Interviewer: A glutamate in a loop of the target, exposed and negatively charged, catches my eye first. The target is a helix-turn-helix transcriptional regulator from Amycolatopsis, and the binder is a nanobody.
Target sequence: MFTEPAGVRIAGTRLRQLRKLTGSNLKTFAAQIGCSFQYLSQLERGTRKHVGPALFVRICDELEIARTQRRELIDESASEAAA
Starting nanobody: EVQLVESGGGVVQPGGSLRLSCAASGSTVRNNRLAWYRQAPGKQRELVALIRRDGSITSADSVKGRFTISRVNAKDTVYLQMNSLRPEDTALYYCYMLRFRPTGPSPYWGQGTLVTVSS

Predicted starting complex, target first:
Amino acid sequence: MFTEPAGVRIAGTRLRQLRKLTGSNLKTFAAQIGCSFQYLSQLERGTRKHVGPALFVRICDELEIARTQRRELIDESASEAAA
Amino acid sequence: EVQLVESGGGVVQPGGSLRLSCAASGSTVRNNRLAWYRQAPGKQRELVALIRRDGSITSADSVKGRFTISRVNAKDTVYLQMNSLRPEDTALYYCYMLRFRPTGPSPYWGQGTLVTVSS
Repeated sequence: MFTEPAGVRIAGTRLRQLRKLTGSNLKTFAAQIGCSFQYLSQLERGTRKHVGPALFVRICDELEIARTQRRELIDESASEAAA
Repeated sequence: EVQLVESGGGVVQPGGSLRLSCAASGSTVRNNRLAWYRQAPGKQRELVALIRRDGSITSADSVKGRFTISRVNAKDTVYLQMNSLRPEDTALYYCYMLRFRPTGPSPYWGQGTLVTVSS
């Protein structure tokens, strides 16, 4: 509780699904949000689990999802398991 | 039933211009994500330009200053104005719409229109 990570735990599988709907491949989408395609791939595959708040907002904006739907991209399963 | 029908492709000399049109039926273009993609022989499909729901536009660096995406909501039509065409612009050009519905976003692709730039 007192030492929570600064970033957002991202739901990588859902991110991949929504990115594919934009019609953009990894390289194109990564350029639009301002990161490397390798970094984006790590988020989608789950080998990197957290993303900073600013990048998380850019991801949501590029996916064009409503602010009320941003929870779809948050992986809450690990917060339930962490004590 | 949503359909996207492209037109305006053809053969043009280097330095020439073409305007591609994409007519949507079964859906409006208002408040949806719209794009033009292209695929040259032996290459991966690449983004040319997109217009977001809020009207903001992104274009590929290779076409900035030469190609302009636009939409006319009253006609349910998306355009790609292509100026100063080069041989490397030769490709099959696809219209794309991501339609936002309460049940989630739904993608639609046109059949493509061929642009050939050669002397």
Numbers simply count along each chain shown, not by an antibody scheme. So what meets that glutamate, Glu64?

Designer: In the starting model, three binder arginines, Arg33 in CDR1 and Arg52 and Arg53 in CDR2, gather around target Glu64 and its neighbor Glu62. Beside them, CDR3 lays Leu98, Pro105 and Pro107 against target Leu21, and Phe100 against Glu64. Bear in mind that the structures and the verdicts on binding are all computed; no experiment stands behind them.

Interviewer: The starting design is the first incumbent. Take Pro105 to Leu in CDR3: keep or toss, binding-wise?

Designer: Either; predicted binding is about the same, so the incumbent stays. Pro105 rests on target Leu21, and so does Leu105. One greasy side chain replaces another, which probably explains the small effect.

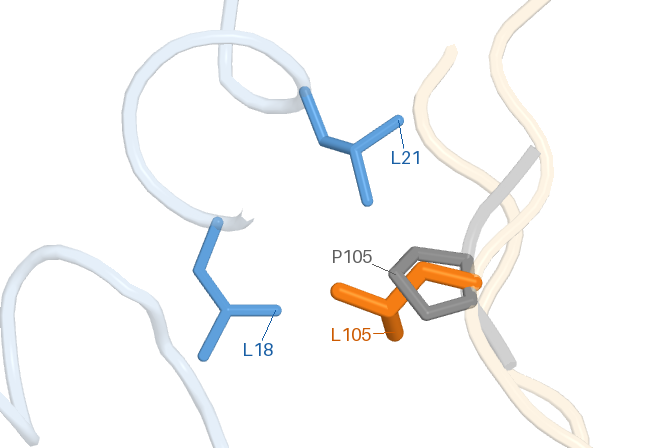
Pro105 to Leu, with the old side chain gray, the new one orange, and target Leu18 and Leu21 blue. Throughout, dashed lines are the polar contacts of just the one model drawn; the text goes by what most predictions agree on, which may be fewer bonds.

Interviewer: Now Leu50 to Thr and Arg53 to Lys, both in CDR2, along with Pro105 to Leu. Does this variant hold on to the target more tightly?

Designer: Seemingly not; its predicted grip loosens greatly, and the incumbent stays. Arg53 had bonded with the backbone of target Glu64, while Leu50 only grazed Gln32 and Glu62. The model finds no trustworthy placement for the triple variant, so its contacts can't say which change is to blame.

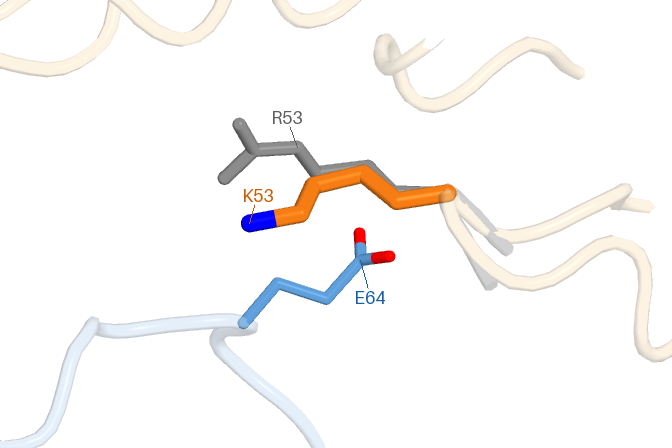
Arg53 to Lys, beside target Glu64.

Interviewer: Next, Asp54 to Lys in CDR2, with Phe100 to Tyr and Pro105 to Leu in CDR3. Is binding to the target worse or better with these?

Designer: Better, by prediction, and all three are carried forward. Asp54 had no steady contact; Lys54 lightly meets target Glu64. Tyr100 still lies against Glu64 and adds a hydrogen bond to the backbone of target Leu63, which Phe cannot make with its side chain. Swapping a negative charge for a positive one near Glu64 may also help, but the binder shifts its pose and the changes came together, so credit stays shared.

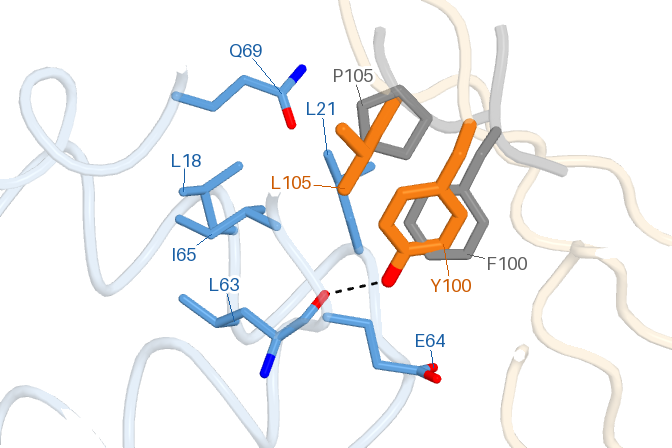
Phe100 to Tyr and Pro105 to Leu, near target Leu18, Leu21, Leu63, Glu64, Ile65 and Gln69.

Interviewer: From that new incumbent, Arg53 to Lys and Thr58 to Tyr, both in CDR2. Keep or toss, binding-wise?

Designer: Keep; predicted binding improves, and both join the incumbent. Lys53 retains Arg53's contacts with target Glu64, as both are long and positive. Thr58 had bonded to target Gln32; Tyr58 instead lies on Thr28. Lys54 also gains a backbone hydrogen bond to Glu64. The pair isn't separated here.

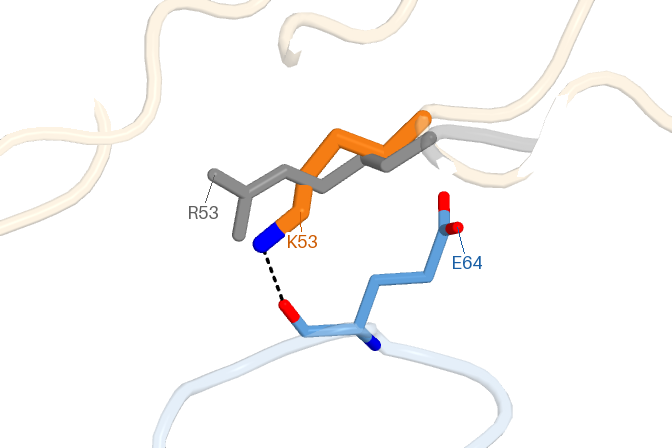
Arg53 to Lys, beside target Glu64.

Interviewer: Leu98 to Asp, in CDR3. Does the Leu98 to Asp variant hold on to the target more tightly?

Designer: Seemingly not; its predicted grip loosens greatly, so the incumbent stays. Leu98 nestles against target Leu21 and Thr22, and with Asp there the model offers no reliable pose. A likely reason is that a charged side chain is a poor partner for greasy Leu21.

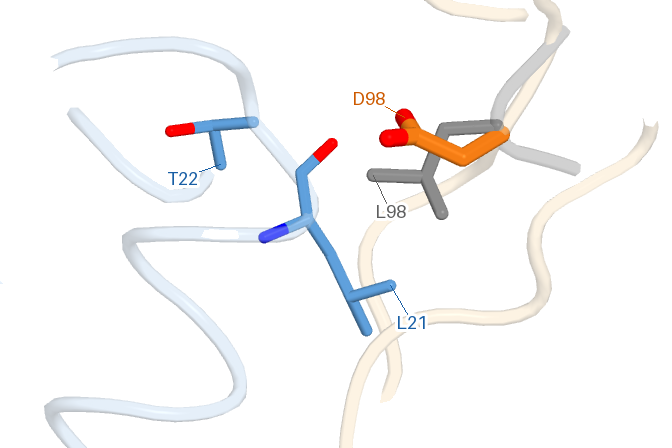
Leu98 to Asp, laid onto the earlier design's pose, near target Leu21 and Thr22.

Interviewer: Tyr100 to Phe, also in CDR3, removes just a hydroxyl. Is binding worse or better?

Designer: Much worse, by prediction, and the incumbent keeps Tyr100. Tyr100 bonds to the backbone of target Leu63 and touches Leu63, Glu64 and Ile65; Phe100 touches only Glu64. Losing the hydroxyl's hydrogen bond probably matters, though contacts made by Lys54, Leu98 and Arg101 fade as well.

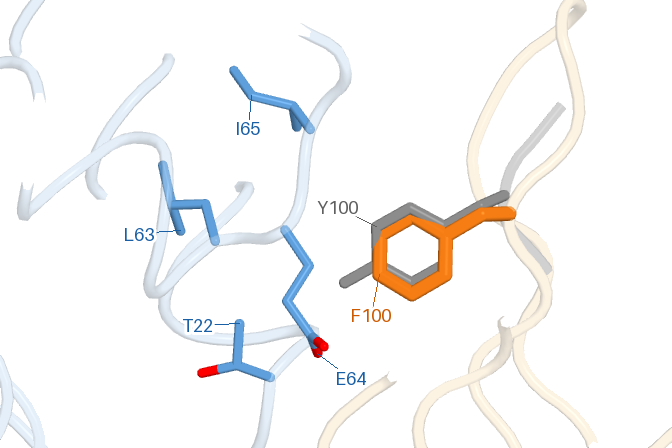
Tyr100 to Phe, near target Thr22, Leu63, Glu64 and Ile65.

Interviewer: Three CDR3 changes now: Pro102 to Leu, Thr103 to Ser and Leu105 to Phe. Keep or toss?

Designer: Toss; predicted binding worsens greatly, and the incumbent stands. Phe105 actually touches more of the target, reaching Leu18 and Gln69 as well as Ile65. Residue 102 grazes Gln69 either way, and 103 has no steady contact. Elsewhere, Lys54 loses its bond to Glu64 and Leu98 its contact with Thr22. The contacts don't single out a culprit.

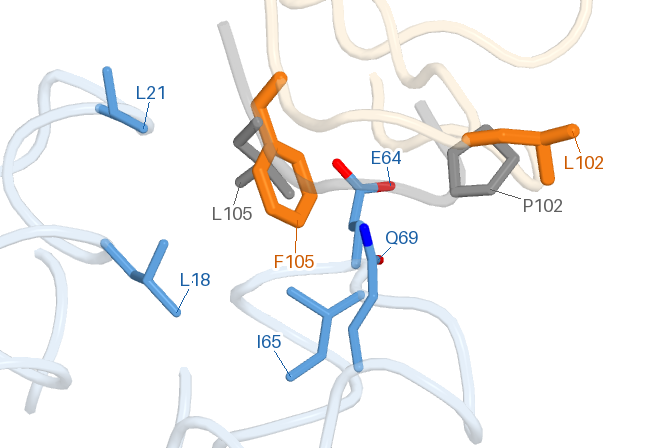
Pro102 to Leu and Leu105 to Phe, near target Leu18, Leu21, Glu64, Ile65 and Gln69.

Interviewer: Leu50 to Thr in CDR2, alone this time. Does the variant hold on more tightly?

Designer: Seemingly yes; the model predicts better binding, and Thr50 enters the incumbent. Yet Leu50 and Thr50 both only brush target Thr22, so the contacts don't explain the gain. The same change sat in the failed triple earlier, but on a different background.

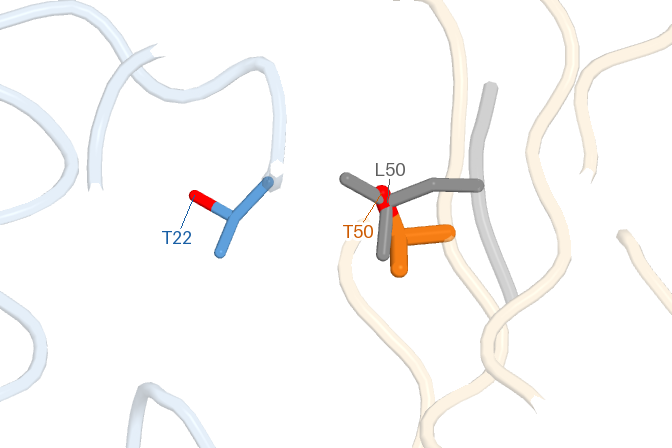
Leu50 to Thr, near target Thr22.

Interviewer: Arg33 to Leu in CDR1, Thr50 to Asn in CDR2 and Tyr100 to His in CDR3. Is binding worse or better?

Designer: Much worse, by prediction; the incumbent stays. Arg33 forms salt bridges with target Glu62 and Glu64, and uncharged Leu33 keeps only the contact with Thr22. Asn50 gains a bond to Thr22's backbone, while His100 gives up Leu63 and bonds to Glu64's backbone instead. The lost charge pairing is a plausible factor, but the three changes aren't separated.

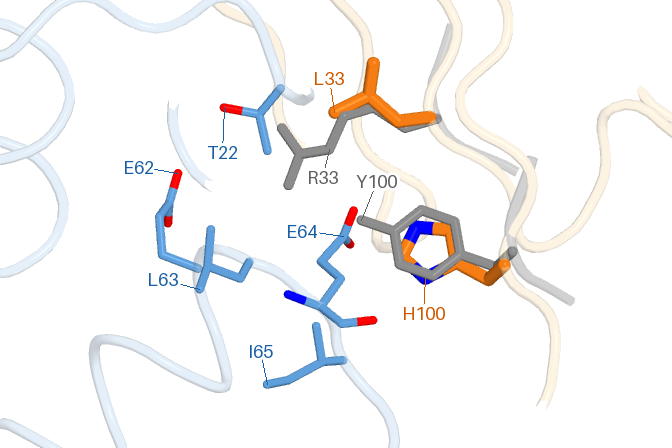
Arg33 to Leu and Tyr100 to His, near target Thr22, Glu62, Leu63, Glu64 and Ile65.

Interviewer: Tyr100 to Glu, by itself. Keep or toss?

Designer: Toss; predicted binding worsens greatly, leaving the incumbent in place. Glu100 trades Tyr100's contacts for a hydrogen bond to the backbone of target Ala66. The pose shifts, and Arg33 loses its salt bridge with Glu62. Adding a negative charge to a site already rich in glutamate probably hurts.

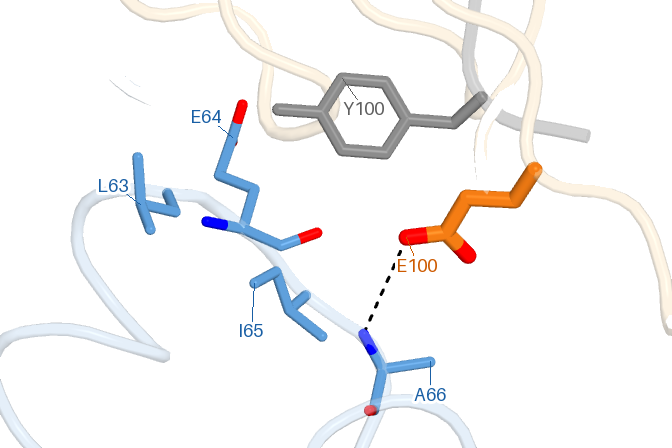
Tyr100 to Glu, near target Leu63, Glu64, Ile65 and Ala66.

Interviewer: Arg52 to Asn in CDR2 plus Tyr100 to Ala in CDR3. Does this pair grip more tightly?

Designer: Seemingly not; its predicted grip loosens greatly, and the incumbent holds. Arg52 pairs with target Glu62; uncharged Asn52 can't, though it still touches Glu64. Ala100 is too small to replace Tyr100 and merely grazes Glu64. Both losses may count, in unknown shares.

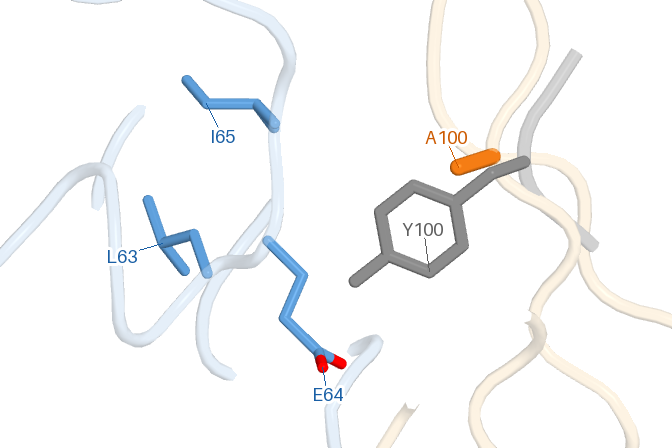
Tyr100 to Ala, near target Leu63, Glu64 and Ile65.

Interviewer: Leu105 to Arg, in CDR3. Is binding worse or better?

Designer: Much worse, by prediction, so Leu105 stays in the incumbent. Leu105 rests on target Ile65. Arg105 leaves it, touches Leu18 and pairs with Glu72, but comes close to the target's own Arg14. That clash of like charges may contribute, and several CDR2 contacts with Glu64 disappear too.

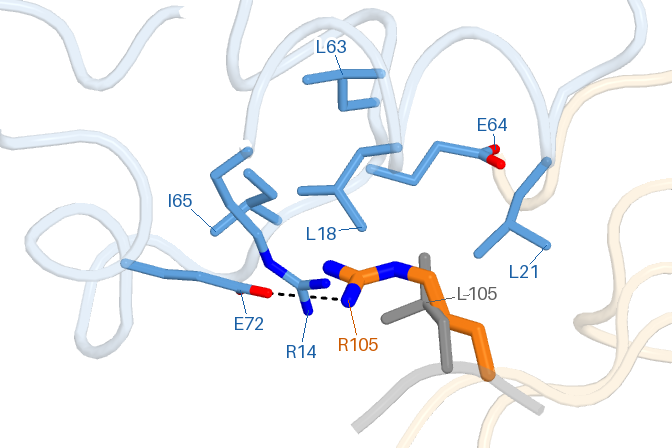
Leu105 to Arg, near target Arg14, Leu18, Leu21, Leu63, Glu64, Ile65 and Glu72.

Interviewer: Back to Leu98, now to His. Keep or toss?

Designer: Toss; predicted binding worsens greatly, and the incumbent is unchanged. Again the model gives no dependable pose, so the new contacts are unknown. His is more polar than Leu, probably a poorer match for target Leu21.

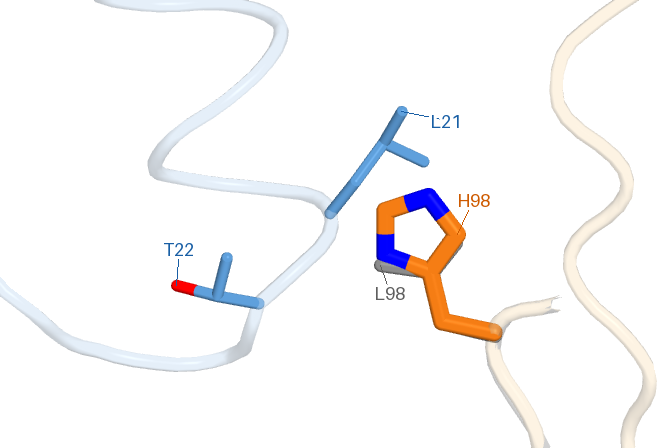
Leu98 to His, laid onto the earlier design's pose, near target Leu21 and Thr22.

Interviewer: Tyr58 to Thr restores the original CDR2 residue. Does it hold on more tightly?

Designer: Seemingly not; its predicted grip stays similar, and the incumbent remains. Tyr58 bonds to target Thr28 and lies against it, whereas Thr58 just grazes Thr28 and Gln32. That contact seems to carry little weight here.

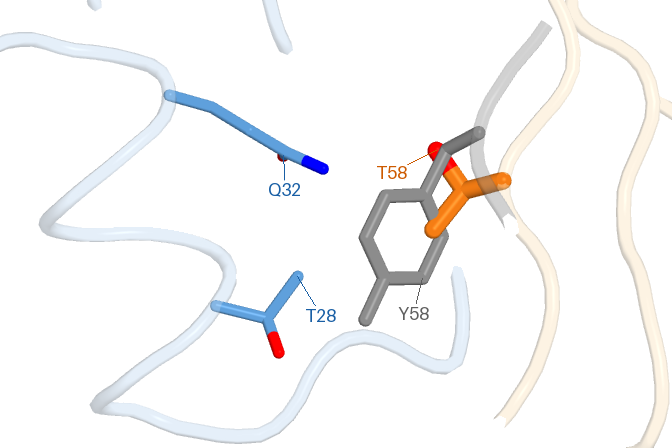
Tyr58 to Thr, near target Thr28 and Gln32.

Interviewer: Arg52 to Asp in CDR2, with Leu105 to Tyr and Pro107 to Tyr in CDR3. Is binding worse or better?

Designer: Much worse, by prediction; the incumbent stays. Arg52 pairs with target Glu62, Leu105 touches Ile65 and Pro107 touches Leu21. No credible pose emerges for the variant. Asp52 would put negative charge near Glu62 and Glu64, a likely problem, but the tyrosines' share is unknown.

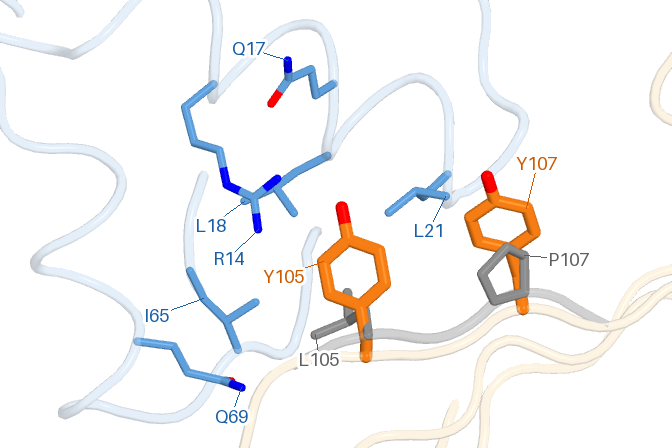
Leu105 to Tyr and Pro107 to Tyr, laid onto the earlier design's pose, near target Arg14, Gln17, Leu18, Leu21, Ile65 and Gln69.

Interviewer: Tyr58 to Arg in CDR2 and Leu98 to Ile in CDR3. Keep or toss?

Designer: Toss; predicted binding worsens greatly, and the incumbent stands. Arg58 gains a salt bridge with target Glu62 and contacts Gln32, but Arg33 loses its own bridge to Glu62. Ile98 still touches Leu21 and Thr22. One new charge pair may simply replace another; the pair of changes leaves blame unassigned.

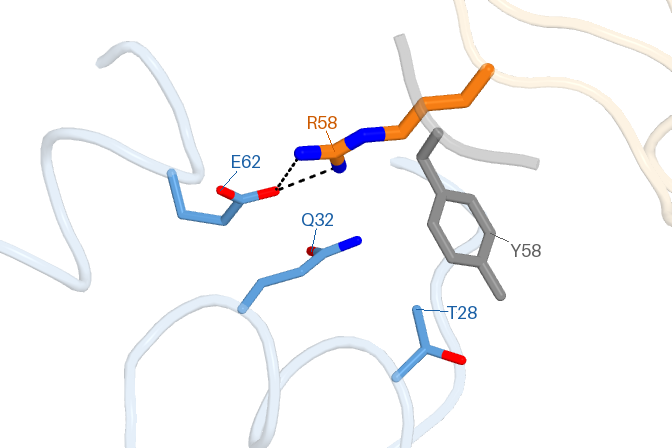
Tyr58 to Arg, near target Thr28, Gln32 and Glu62.

Interviewer: Lys54 to Arg in CDR2, with Tyr100 to Arg in CDR3. Does this variant hold on more tightly?

Designer: Seemingly not; its predicted grip loosens greatly, and the incumbent stays. Arg100 pairs with target Glu72 but abandons Leu63, Glu64 and Ile65. Arg54 only skims Glu64, without Lys54's backbone bond. Losing Tyr100's contacts is the likelier cost, though the two changes came together.

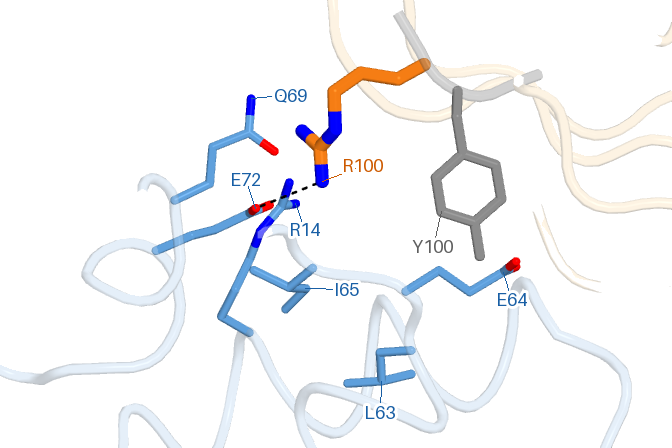
Tyr100 to Arg, near target Arg14, Leu63, Glu64, Ile65, Gln69 and Glu72.

Interviewer: Which design leads overall?

Designer: The incumbent since Leu50 to Thr. It differs from the start by Leu50 to Thr, Arg53 to Lys, Asp54 to Lys, Thr58 to Tyr, Phe100 to Tyr and Pro105 to Leu. It is predicted to bind far better than the start, with moderate confidence in the modelled interface.
Leading design: EVQLVESGGGVVQPGGSLRLSCAASGSTVRNNRLAWYRQAPGKQRELVATIRKKGSIYSADSVKGRFTISRVNAKDTVYLQMNSLRPEDTALYYCYMLRYRPTGLSPYWGQGTLVTVSS

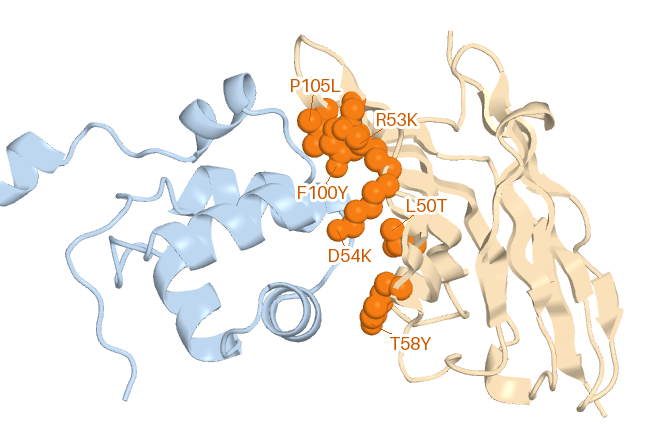
The whole complex, target pale blue and binder pale orange, with side chains that differ from the start as orange spheres.

Interviewer: So what does this target want from a binder?

Designer: The predictions favor positive charge facing target Glu62 and Glu64. Arg33 and Arg52 supply it, and their replacements fared badly, though always alongside other changes. Lys53 keeps Arg53's contacts, and Lys54 sits in the leading design; neither is proven alone.

In CDR3, Tyr100 is the clearest preference: it combines a hydrogen bond to Leu63's backbone with contact across Leu63, Glu64 and Ile65. Phe and Glu each fail alone in the predictions, and His, Ala and Arg fail in combinations. Position 98 wants a greasy side chain against Leu21, with Leu the safe choice; Asp and His do badly alone, while Ile is untested alone. At 105, Leu suits Ile65 and Arg does not; Phe and Tyr appear only in losing combinations.

Thr50 helps in the later background for reasons the contacts don't show, and position 58 tolerates Tyr or Thr. Above all, avoid negative charge near the two glutamates, and don't count a new salt bridge as a gain if it costs the contacts already in place.